The starting design was a nanobody of 123 residues, directed at a bacterial HMA domain-containing protein.

Target sequence: MMVKKTFVISDMHCANCVMRLEGLEDDLPGIRYIQGSYHRQTLEVEFDETQLSEEQLRAAIARLGYTAQT

Starting nanobody: QVQLVESGGGLVQAGGSLRLSCAASGSDLSDYLAGWYRQAPGKERELVAAILSSGRTKYADSVKGRFTISRDNAKNTVYLQMNSLKPEDTAVYYCNFNDPRVPISLLSEYQYWGKGTPVTVSS

In silico complex, binder last:
Amino acid sequence: MMVKKTFVISDMHCANCVMRLEGLEDDLPGIRYIQGSYHRQTLEVEFDETQLSEEQLRAAIARLGYTAQT
Amino acid sequence: QVQLVESGGGLVQAGGSLRLSCAASGSDLSDYLAGWYRQAPGKERELVAAILSSGRTKYADSVKGRFTISRDNAKNTVYLQMNSLKPEDTAVYYCNFNDPRVPISLLSEYQYWGKGTPVTVSS
Repeated sequence: MMVKKTFVISDMHCANCVMRLEGLEDDLPGIRYIQGSYHRQTLEVEFDETQLSEEQLRAAIARLGYTAQT
Repeated sequence: QVQLVESGGGLVQAGGSLRLSCAASGSDLSDYLAGWYRQAPGKERELVAAILSSGRTKYADSVKGRFTISRDNAKNTVYLQMNSLKPEDTAVYYCNFNDPRVPISLLSEYQYWGKGTPVTVSS
């Protein structure tokens, strides 16, 4: 079951930050696509909830040192 | 001991092309985020282009359509093809490899910088 979620990440301020977060596609299962915008400070993720939960995704974002708002 | 060796810089006329190379030795960095940064006199260092191990790329708006980043993981090397060069592209260009999986607070300990290669674009 594919879910699309947009995370607000107010501490994502640069292209390098976006690239690091988009790199989660390589580390986590079930991500169909992922795209960040440091201008909008958003990370859009489409993922298979049978392979990856929103909680796991938020934990991965936090592990990289960023804060995803609700 | 990880070492990054940049090459391919120099003096070129506006509208010309250069190809920068950065070869990493001493460790396998094929799963690292690789990139090119530049710093002009009196300005802050800025990202020019970056490439993930998966091949995903990102470019500064000022270079989109003119510059192309690529990598050869077998050679542990990242490249920057610079076409349609402008005087505004004049800067020292630095390559960077960093581990995209470490927390941002630890990034300084898991990244490597080249010494820089000067590029001068004359009008």

All structures and outcomes here were predicted by computation, and none was tested in an experiment. Numbering runs sequentially along each chain, without an antibody scheme.

The nanobody sat against a largely helical face of the target. Its Leu33 in CDR1 and Ala50, Leu52 and Lys58 in CDR2 gathered around the target's Met19. Nearby, CDR2 met the target's acidic Glu22, Glu25 and Asp26, while CDR3 ran past Arg20 toward Leu64 and Gly65. Each round made replacements in the nanobody and was compared with the best design so far, the incumbent.

## Round 1: Pro100

We begin in CDR3 with Pro100 to Ile. The proline had grazed the target's Arg20 and Leu64. Predicted binding was weaker, and the variant could not be placed reliably. With so little direct contact, the proline may have mattered for shaping the loop.

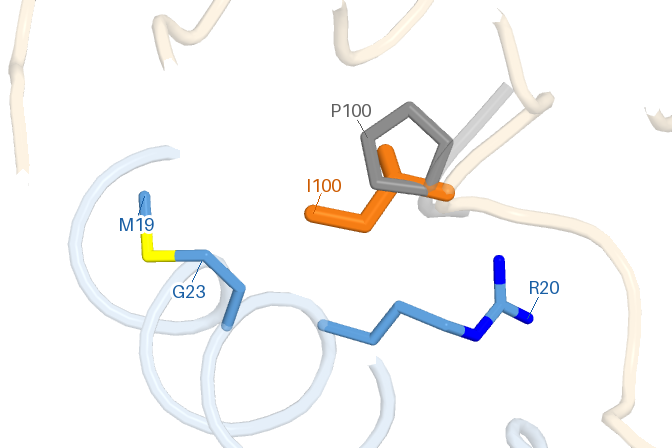
Pro100 to Ile near the target's Met19, Arg20 and Gly23, with the old side chain gray, the new one orange and target residues blue. Each close-up shows one of several predicted models, with close polar atoms joined by dashes; the description keeps to bonds found in a majority of the models.

## Round 2: Ile104 and Ser105

Next came Ile104 to Lys and Ser105 to Glu, both in CDR3. The isoleucine had rested on the target's Arg20 and Gly65, with a backbone hydrogen bond to Leu64; the serine had no lasting partner.

Predicted binding was essentially unchanged, so the incumbent stayed. Lys104 kept the backbone bond, formed a salt bridge with Asp11, hydrogen-bonded to Gly65 and reached Tyr66, while Glu105 brushed Gly65. Losing the Arg20 contact may have offset these gains.

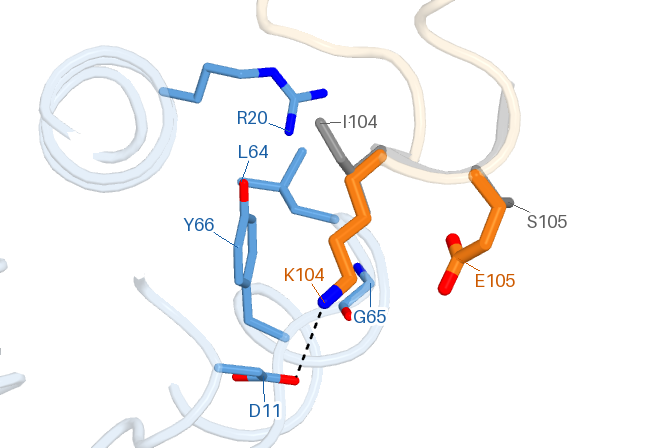
Ile104 to Lys and Ser105 to Glu, with the target's Asp11, Arg20 and Leu64 to Tyr66.

## Round 3: Thr57

Thr57 to Asn changed a CDR2 residue that only skimmed the target's Met19. The predicted effect was neutral, and the replacement was not kept. Asparagine made the same faint contact, suggesting a peripheral position.

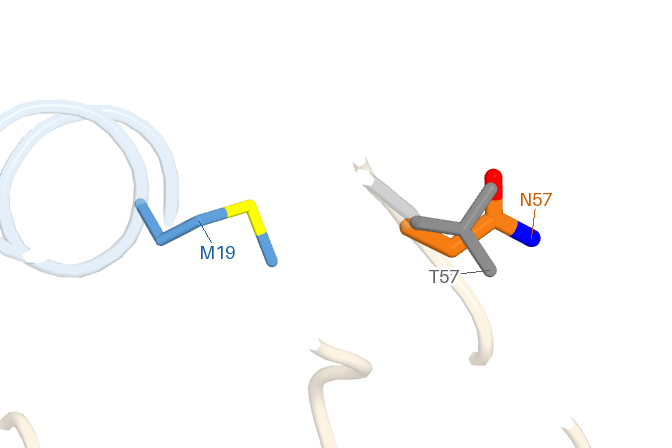
Thr57 to Asn, with the target's Met19.

## Round 4: Ala50 and Thr57

This round paired Ala50 to Phe with Thr57 to Leu. The alanine had lain against the target's Met19, which the threonine just reached. The predicted effect was negative, and no dependable binding arrangement emerged. A rigid ring may have crowded Met19, though either replacement could have been responsible.

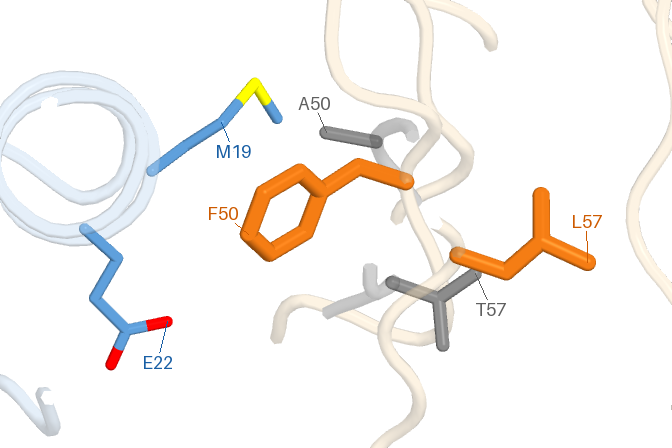
Ala50 to Phe and Thr57 to Leu, near the target's Met19 and Glu22.

## Round 5: Ala50 and Ser54

Ala50 to Leu came with Ser54 to Arg. In these CDR2 positions, alanine had contacted the target's Met19 and serine had hydrogen-bonded to Asp26.

Predicted binding was stronger, and this became the incumbent. Leu50 covered Ala15 and Asn16 as well as Met19, Arg54 lay along Asp26 in a salt bridge, and the nanobody's Ile104 gained contact with Tyr66. Fuller packing and complementary charge were both plausible causes.

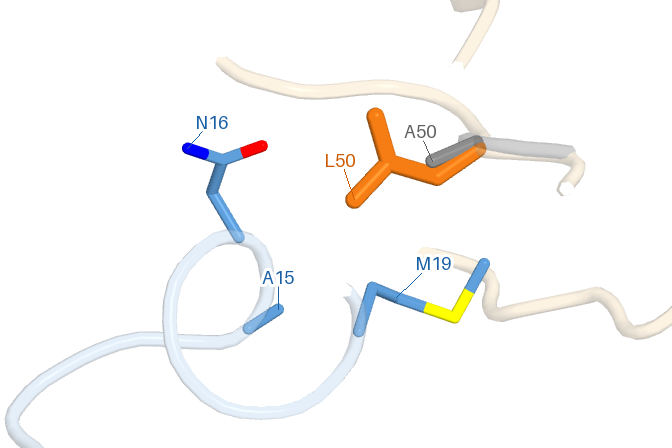
Ala50 to Leu, with the target's Ala15, Asn16 and Met19.

## Round 6: Arg101 and Pro103

Back in CDR3, we have Arg101 to Val and Pro103 to His. The arginine had leaned on the target's Asp27, and the proline had brushed Arg20, Arg63 and Leu64. Predicted binding was far weaker, with the variant's placement uncertain. Removing a positive charge beside an acid could have hurt, as could loosening the loop.

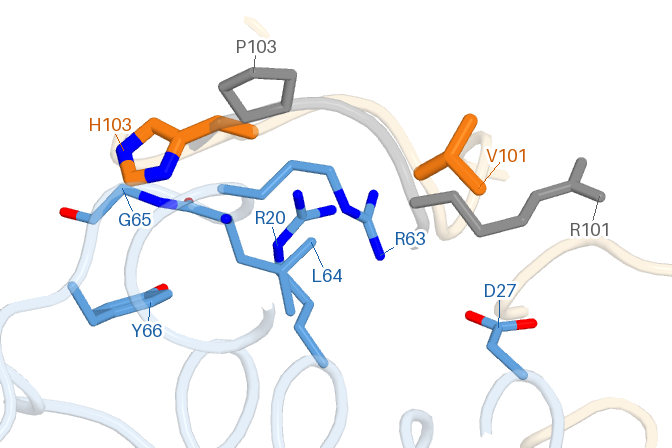
Arg101 to Val and Pro103 to His, laid onto the earlier design's pose near the target's Arg20, Asp27, Arg63 and Leu64.

## Round 7: Leu33

Leu33 to Phe altered the CDR1 residue resting on the target's Met19. The predicted effect was strongly negative, and no reliable complex was found. Both side chains are hydrophobic, so the likely problem was the ring's size or shape.

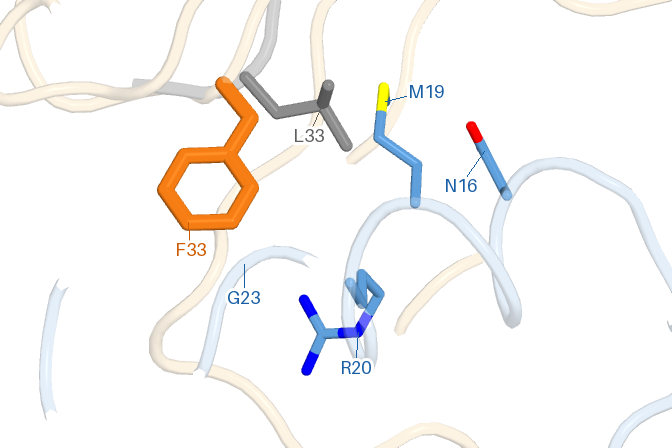
Leu33 to Phe, with the target's Asn16, Met19, Arg20 and Gly23.

## Round 8: Asn98

Asn98 to Thr changed a CDR3 residue lightly touching the target's Asn16 and Arg20. Binding was predicted to be weaker. Threonine held no steady contact, and although the nanobody's Tyr37 gained a hydrogen bond to Asn16, its Ile104 left Tyr66. The short, branched side chain perhaps lacked the reach of an amide.

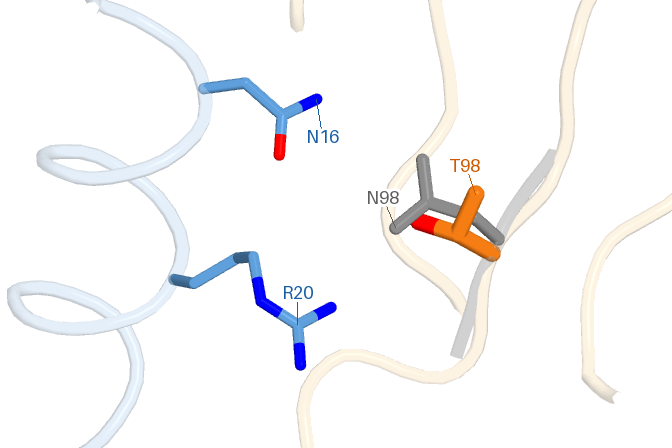
Asn98 to Thr, with the target's Asn16 and Arg20.

## Round 9: Pro100

With Pro100 to Asp, we return to a proline that now sat against the target's Arg20. Predicted binding became much weaker, and the model could not settle on a pose. An acid might seem a natural partner for arginine, but both Ile and Asp fared poorly here, pointing to proline's constrained backbone.

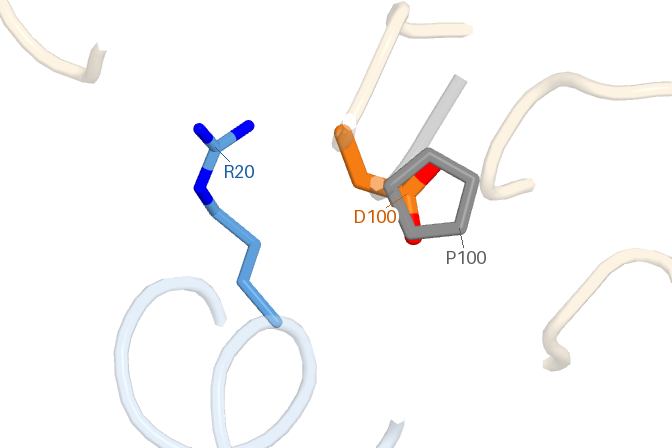
Pro100 to Asp, with the target's Arg20.

## Round 10: Arg56

Then came Arg56 to Tyr in CDR2. The arginine had lain against the target's Met19 and Glu22, formed salt bridges with Glu22 and Glu25, and hydrogen-bonded to the Ile34 backbone.

The predicted effect was sharply negative. Tyrosine merely grazed Met19 and Glu25. This acidic patch apparently needed the charge and hydrogen-bond donors that arginine supplied.

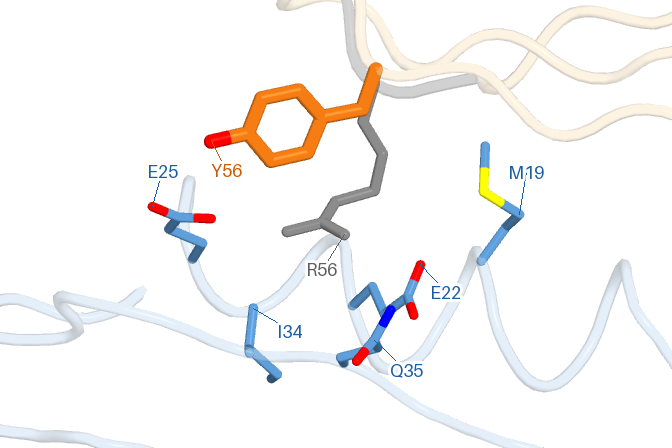
Arg56 to Tyr, with the target's Met19, Glu22, Glu25 and Ile34.

## Round 11: Pro100 and Pro103

Pro100 to Asp was combined with Pro103 to Asn. Both prolines had met the target's Arg20, the second only lightly, along with Arg63 and Leu64. Far weaker binding was predicted, without a trustworthy pose. Asp100 alone had done similar damage, so this revealed little about Asn103.

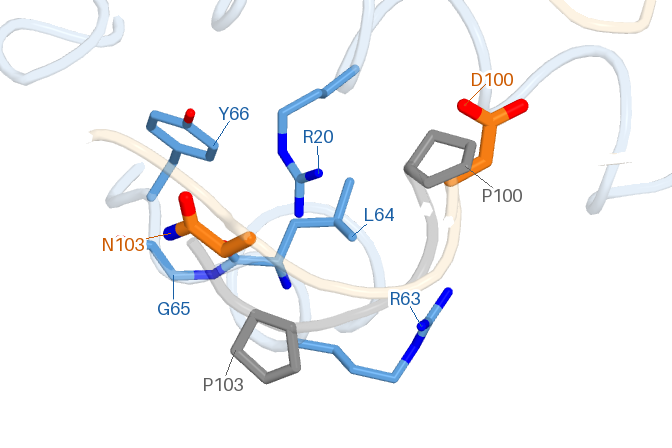
Pro100 to Asp and Pro103 to Asn, laid onto the earlier design's pose near the target's Arg20, Arg63 and Leu64.

## Round 12: Leu50 and Pro100

Here the replacements were Leu50 to Ala and Pro100 to Ile. The leucine had covered the target's Ala15, Asn16 and Met19, and the proline had contacted Arg20. The predicted effect was heavily negative, and the binding arrangement was unresolved. Reduced packing may have compounded the cost of Ile100 seen in round 1.

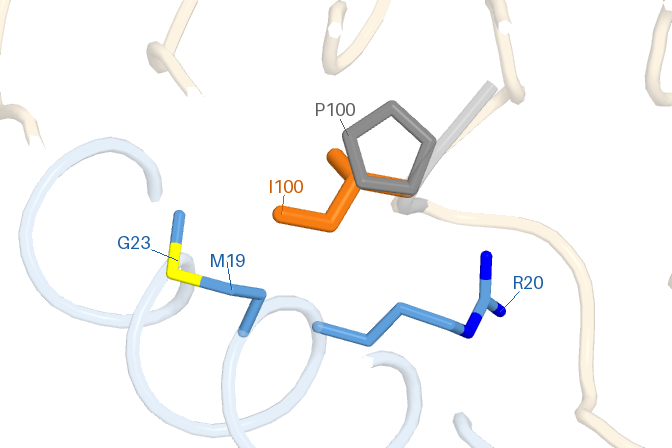
Pro100 to Ile, near the target's Met19, Arg20 and Gly23.

## Round 13: Thr57 and Pro103

Thr57 to Asn accompanied Pro103 to Gln. The old contacts were faint: threonine with the target's Met19, proline with Arg20, Arg63 and Leu64. Predicted binding was much weaker, with no secure placement. Since Asn57 had been neutral in the starting design, suspicion fell on the lost proline, although it was never replaced alone.

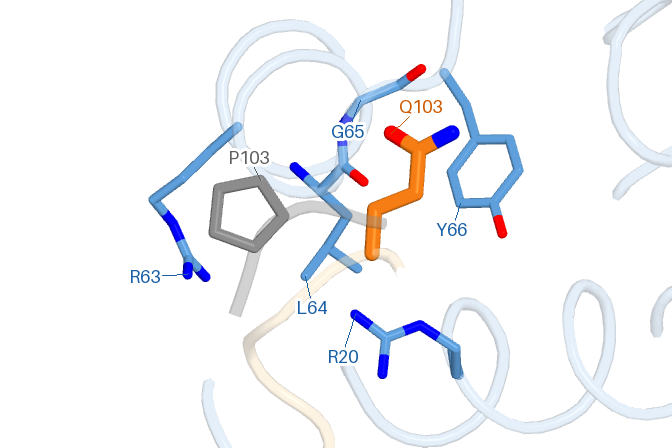
Pro103 to Gln, laid onto the earlier design's pose near the target's Arg20, Arg63 and Leu64.

## Round 14: Arg54 and Thr57

Now consider Arg54 to Leu with Thr57 to Asp. The arginine had formed a salt bridge with the target's Asp26, and the threonine had skimmed Met19.

Predicted binding hardly moved, and the incumbent remained. Leu54 still lay against Asp26, and Asp57 stayed marginal. The salt bridge therefore seemed dispensable, unless the replacements offset each other.

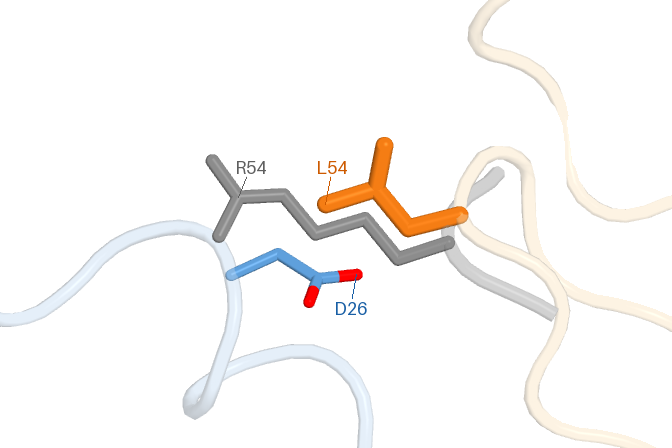
Arg54 to Leu, with the target's Asp26.

## Round 15: Lys58

Lys58 to Trp changed a CDR2 residue that contacted the target's Val18 and Met19 and formed a salt bridge with Glu22.

The predicted effect was positive, giving a new incumbent. Tryptophan lay against Ala15 and Met19. Its broad ring probably covered this hydrophobic surface well enough to outweigh the lost salt bridge.

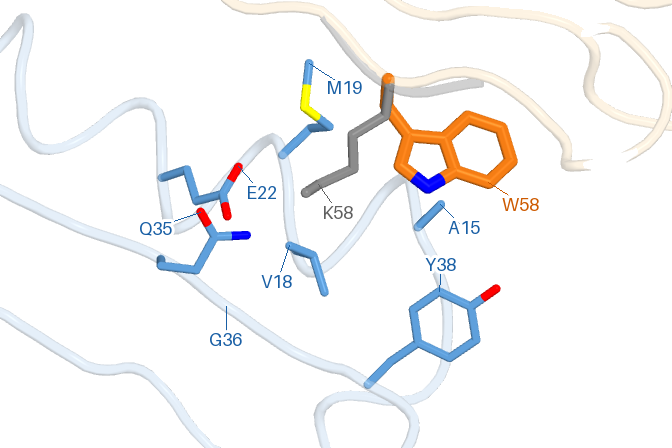
Lys58 to Trp, with target residues including Ala15, Val18, Met19 and Glu22.

## Round 16: Ile51 and Asp99

Ile51 to Met in CDR2 was joined by Asp99 to Thr in CDR3. The isoleucine had brushed the target's Met19, and the aspartate's backbone had hydrogen-bonded to Arg20. Weaker binding was predicted. Yet both interactions survived, and the nanobody's Arg101 gained a salt bridge with Asp27, so the contacts did not explain the decline.

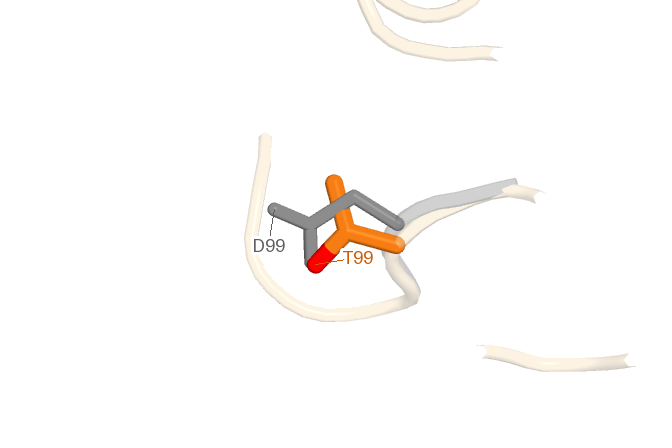
Asp99 to Thr, with no target residue close enough to be drawn.

## Round 17: Leu50 and Val102

Leu50 to Val came with Val102 to Ala. The leucine had rested on the target's Ala15 and Met19, while the valine's backbone had hydrogen-bonded to Arg20.

The predicted effect was strongly negative. Val50 reached only Met19, and although Ala102 kept the backbone bond, the nanobody's Pro100 lost contact with Arg20. Either smaller side chain could have loosened the fit.

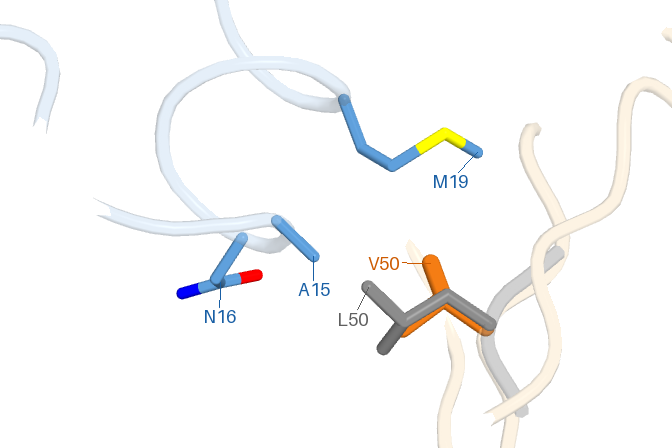
Leu50 to Val, with the target's Ala15, Asn16 and Met19.

## Round 18: Leu33 and Ile104

Next were Leu33 to Thr and Ile104 to Val. The leucine had contacted the target's Met19; the isoleucine had spanned Arg20, Gly65 and Tyr66, with its backbone bonded to Leu64.

Predicted binding was far weaker. Thr33 had no steady partner, and Val104 kept everything except Arg20. The nanobody's Leu52 also left Gly23, while its Asn98 and Pro100 left Arg20. Together, the shorter side chains seemed to unsettle the wider interface.

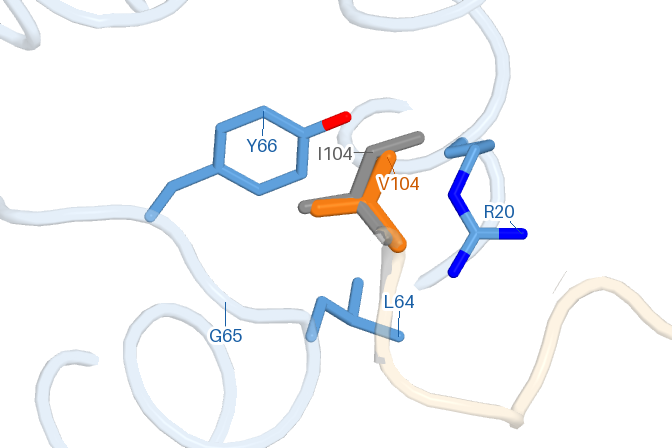
Ile104 to Val, with the target's Arg20, Leu64, Gly65 and Tyr66.

## Round 19: Asn98 and Ile104

Asn98 to Gln was paired with Ile104 to Arg. The asparagine had by now hydrogen-bonded to the target's Arg20, and the isoleucine had met Arg20 and Leu64 to Tyr66.

Stronger binding was predicted, and both replacements were kept. Gln98 hydrogen-bonded to Asn16. Arg104 retained the Leu64 to Tyr66 contacts, adding a salt bridge with Asp11 and hydrogen bonds to the Asp11 and Gly65 backbones. The nanobody's Leu107 moved against Arg20 as Pro100 left it. Longer polar side chains plausibly reached useful partners, but their contributions were not separated.

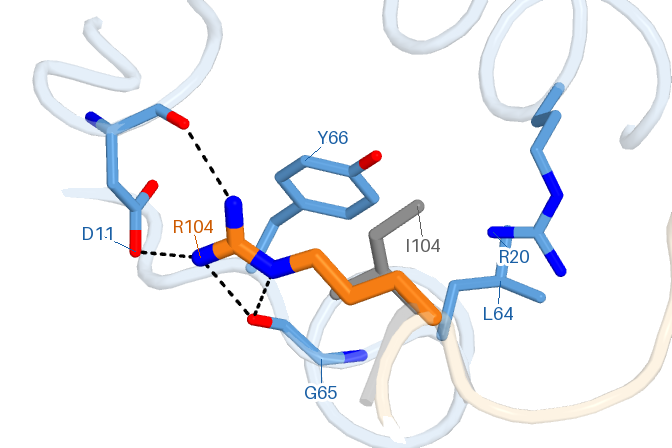
Ile104 to Arg, with the target's Asp11, Arg20, Leu64, Gly65 and Tyr66.

## What the target wanted

That incumbent was the best overall, carrying Leu50, Arg54, Trp58, Gln98 and Arg104. Its predicted binding was far stronger than the start's, and its interface was modelled with confidence.

Final nanobody: QVQLVESGGGLVQAGGSLRLSCAASGSDLSDYLAGWYRQAPGKERELVALILSRGRTWYADSVKGRFTISRDNAKNTVYLQMNSLKPEDTAVYYCNFQDPRVPRSLLSEYQYWGKGTPVTVSS

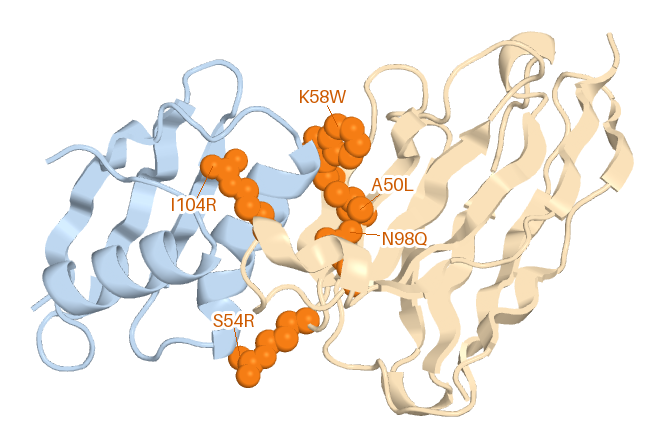
The final complex, with the target pale blue, the nanobody pale orange and side chains that differ from the start as orange spheres.

The predictions favored a fitted hydrophobic surround for the target's Met19, made by the nanobody's Leu33, Leu50, Leu52 and Trp58. They favored Arg56 against the target's Glu22 and Glu25, whereas positions 54 and 57 appeared more tolerant. In CDR3, they favored backbone bonds to the target's Arg20 and Leu64, together with the pairing of Gln98 toward Asn16 and Arg104 toward Asp11.

They argued against phenylalanine at position 33, tyrosine at 56, threonine at 98 and replacing Pro100. On the less direct evidence of paired replacements, they also discouraged losing Pro103, putting a ring at 50, or shortening the hydrophobic side chains around the target's Met19 and Arg20.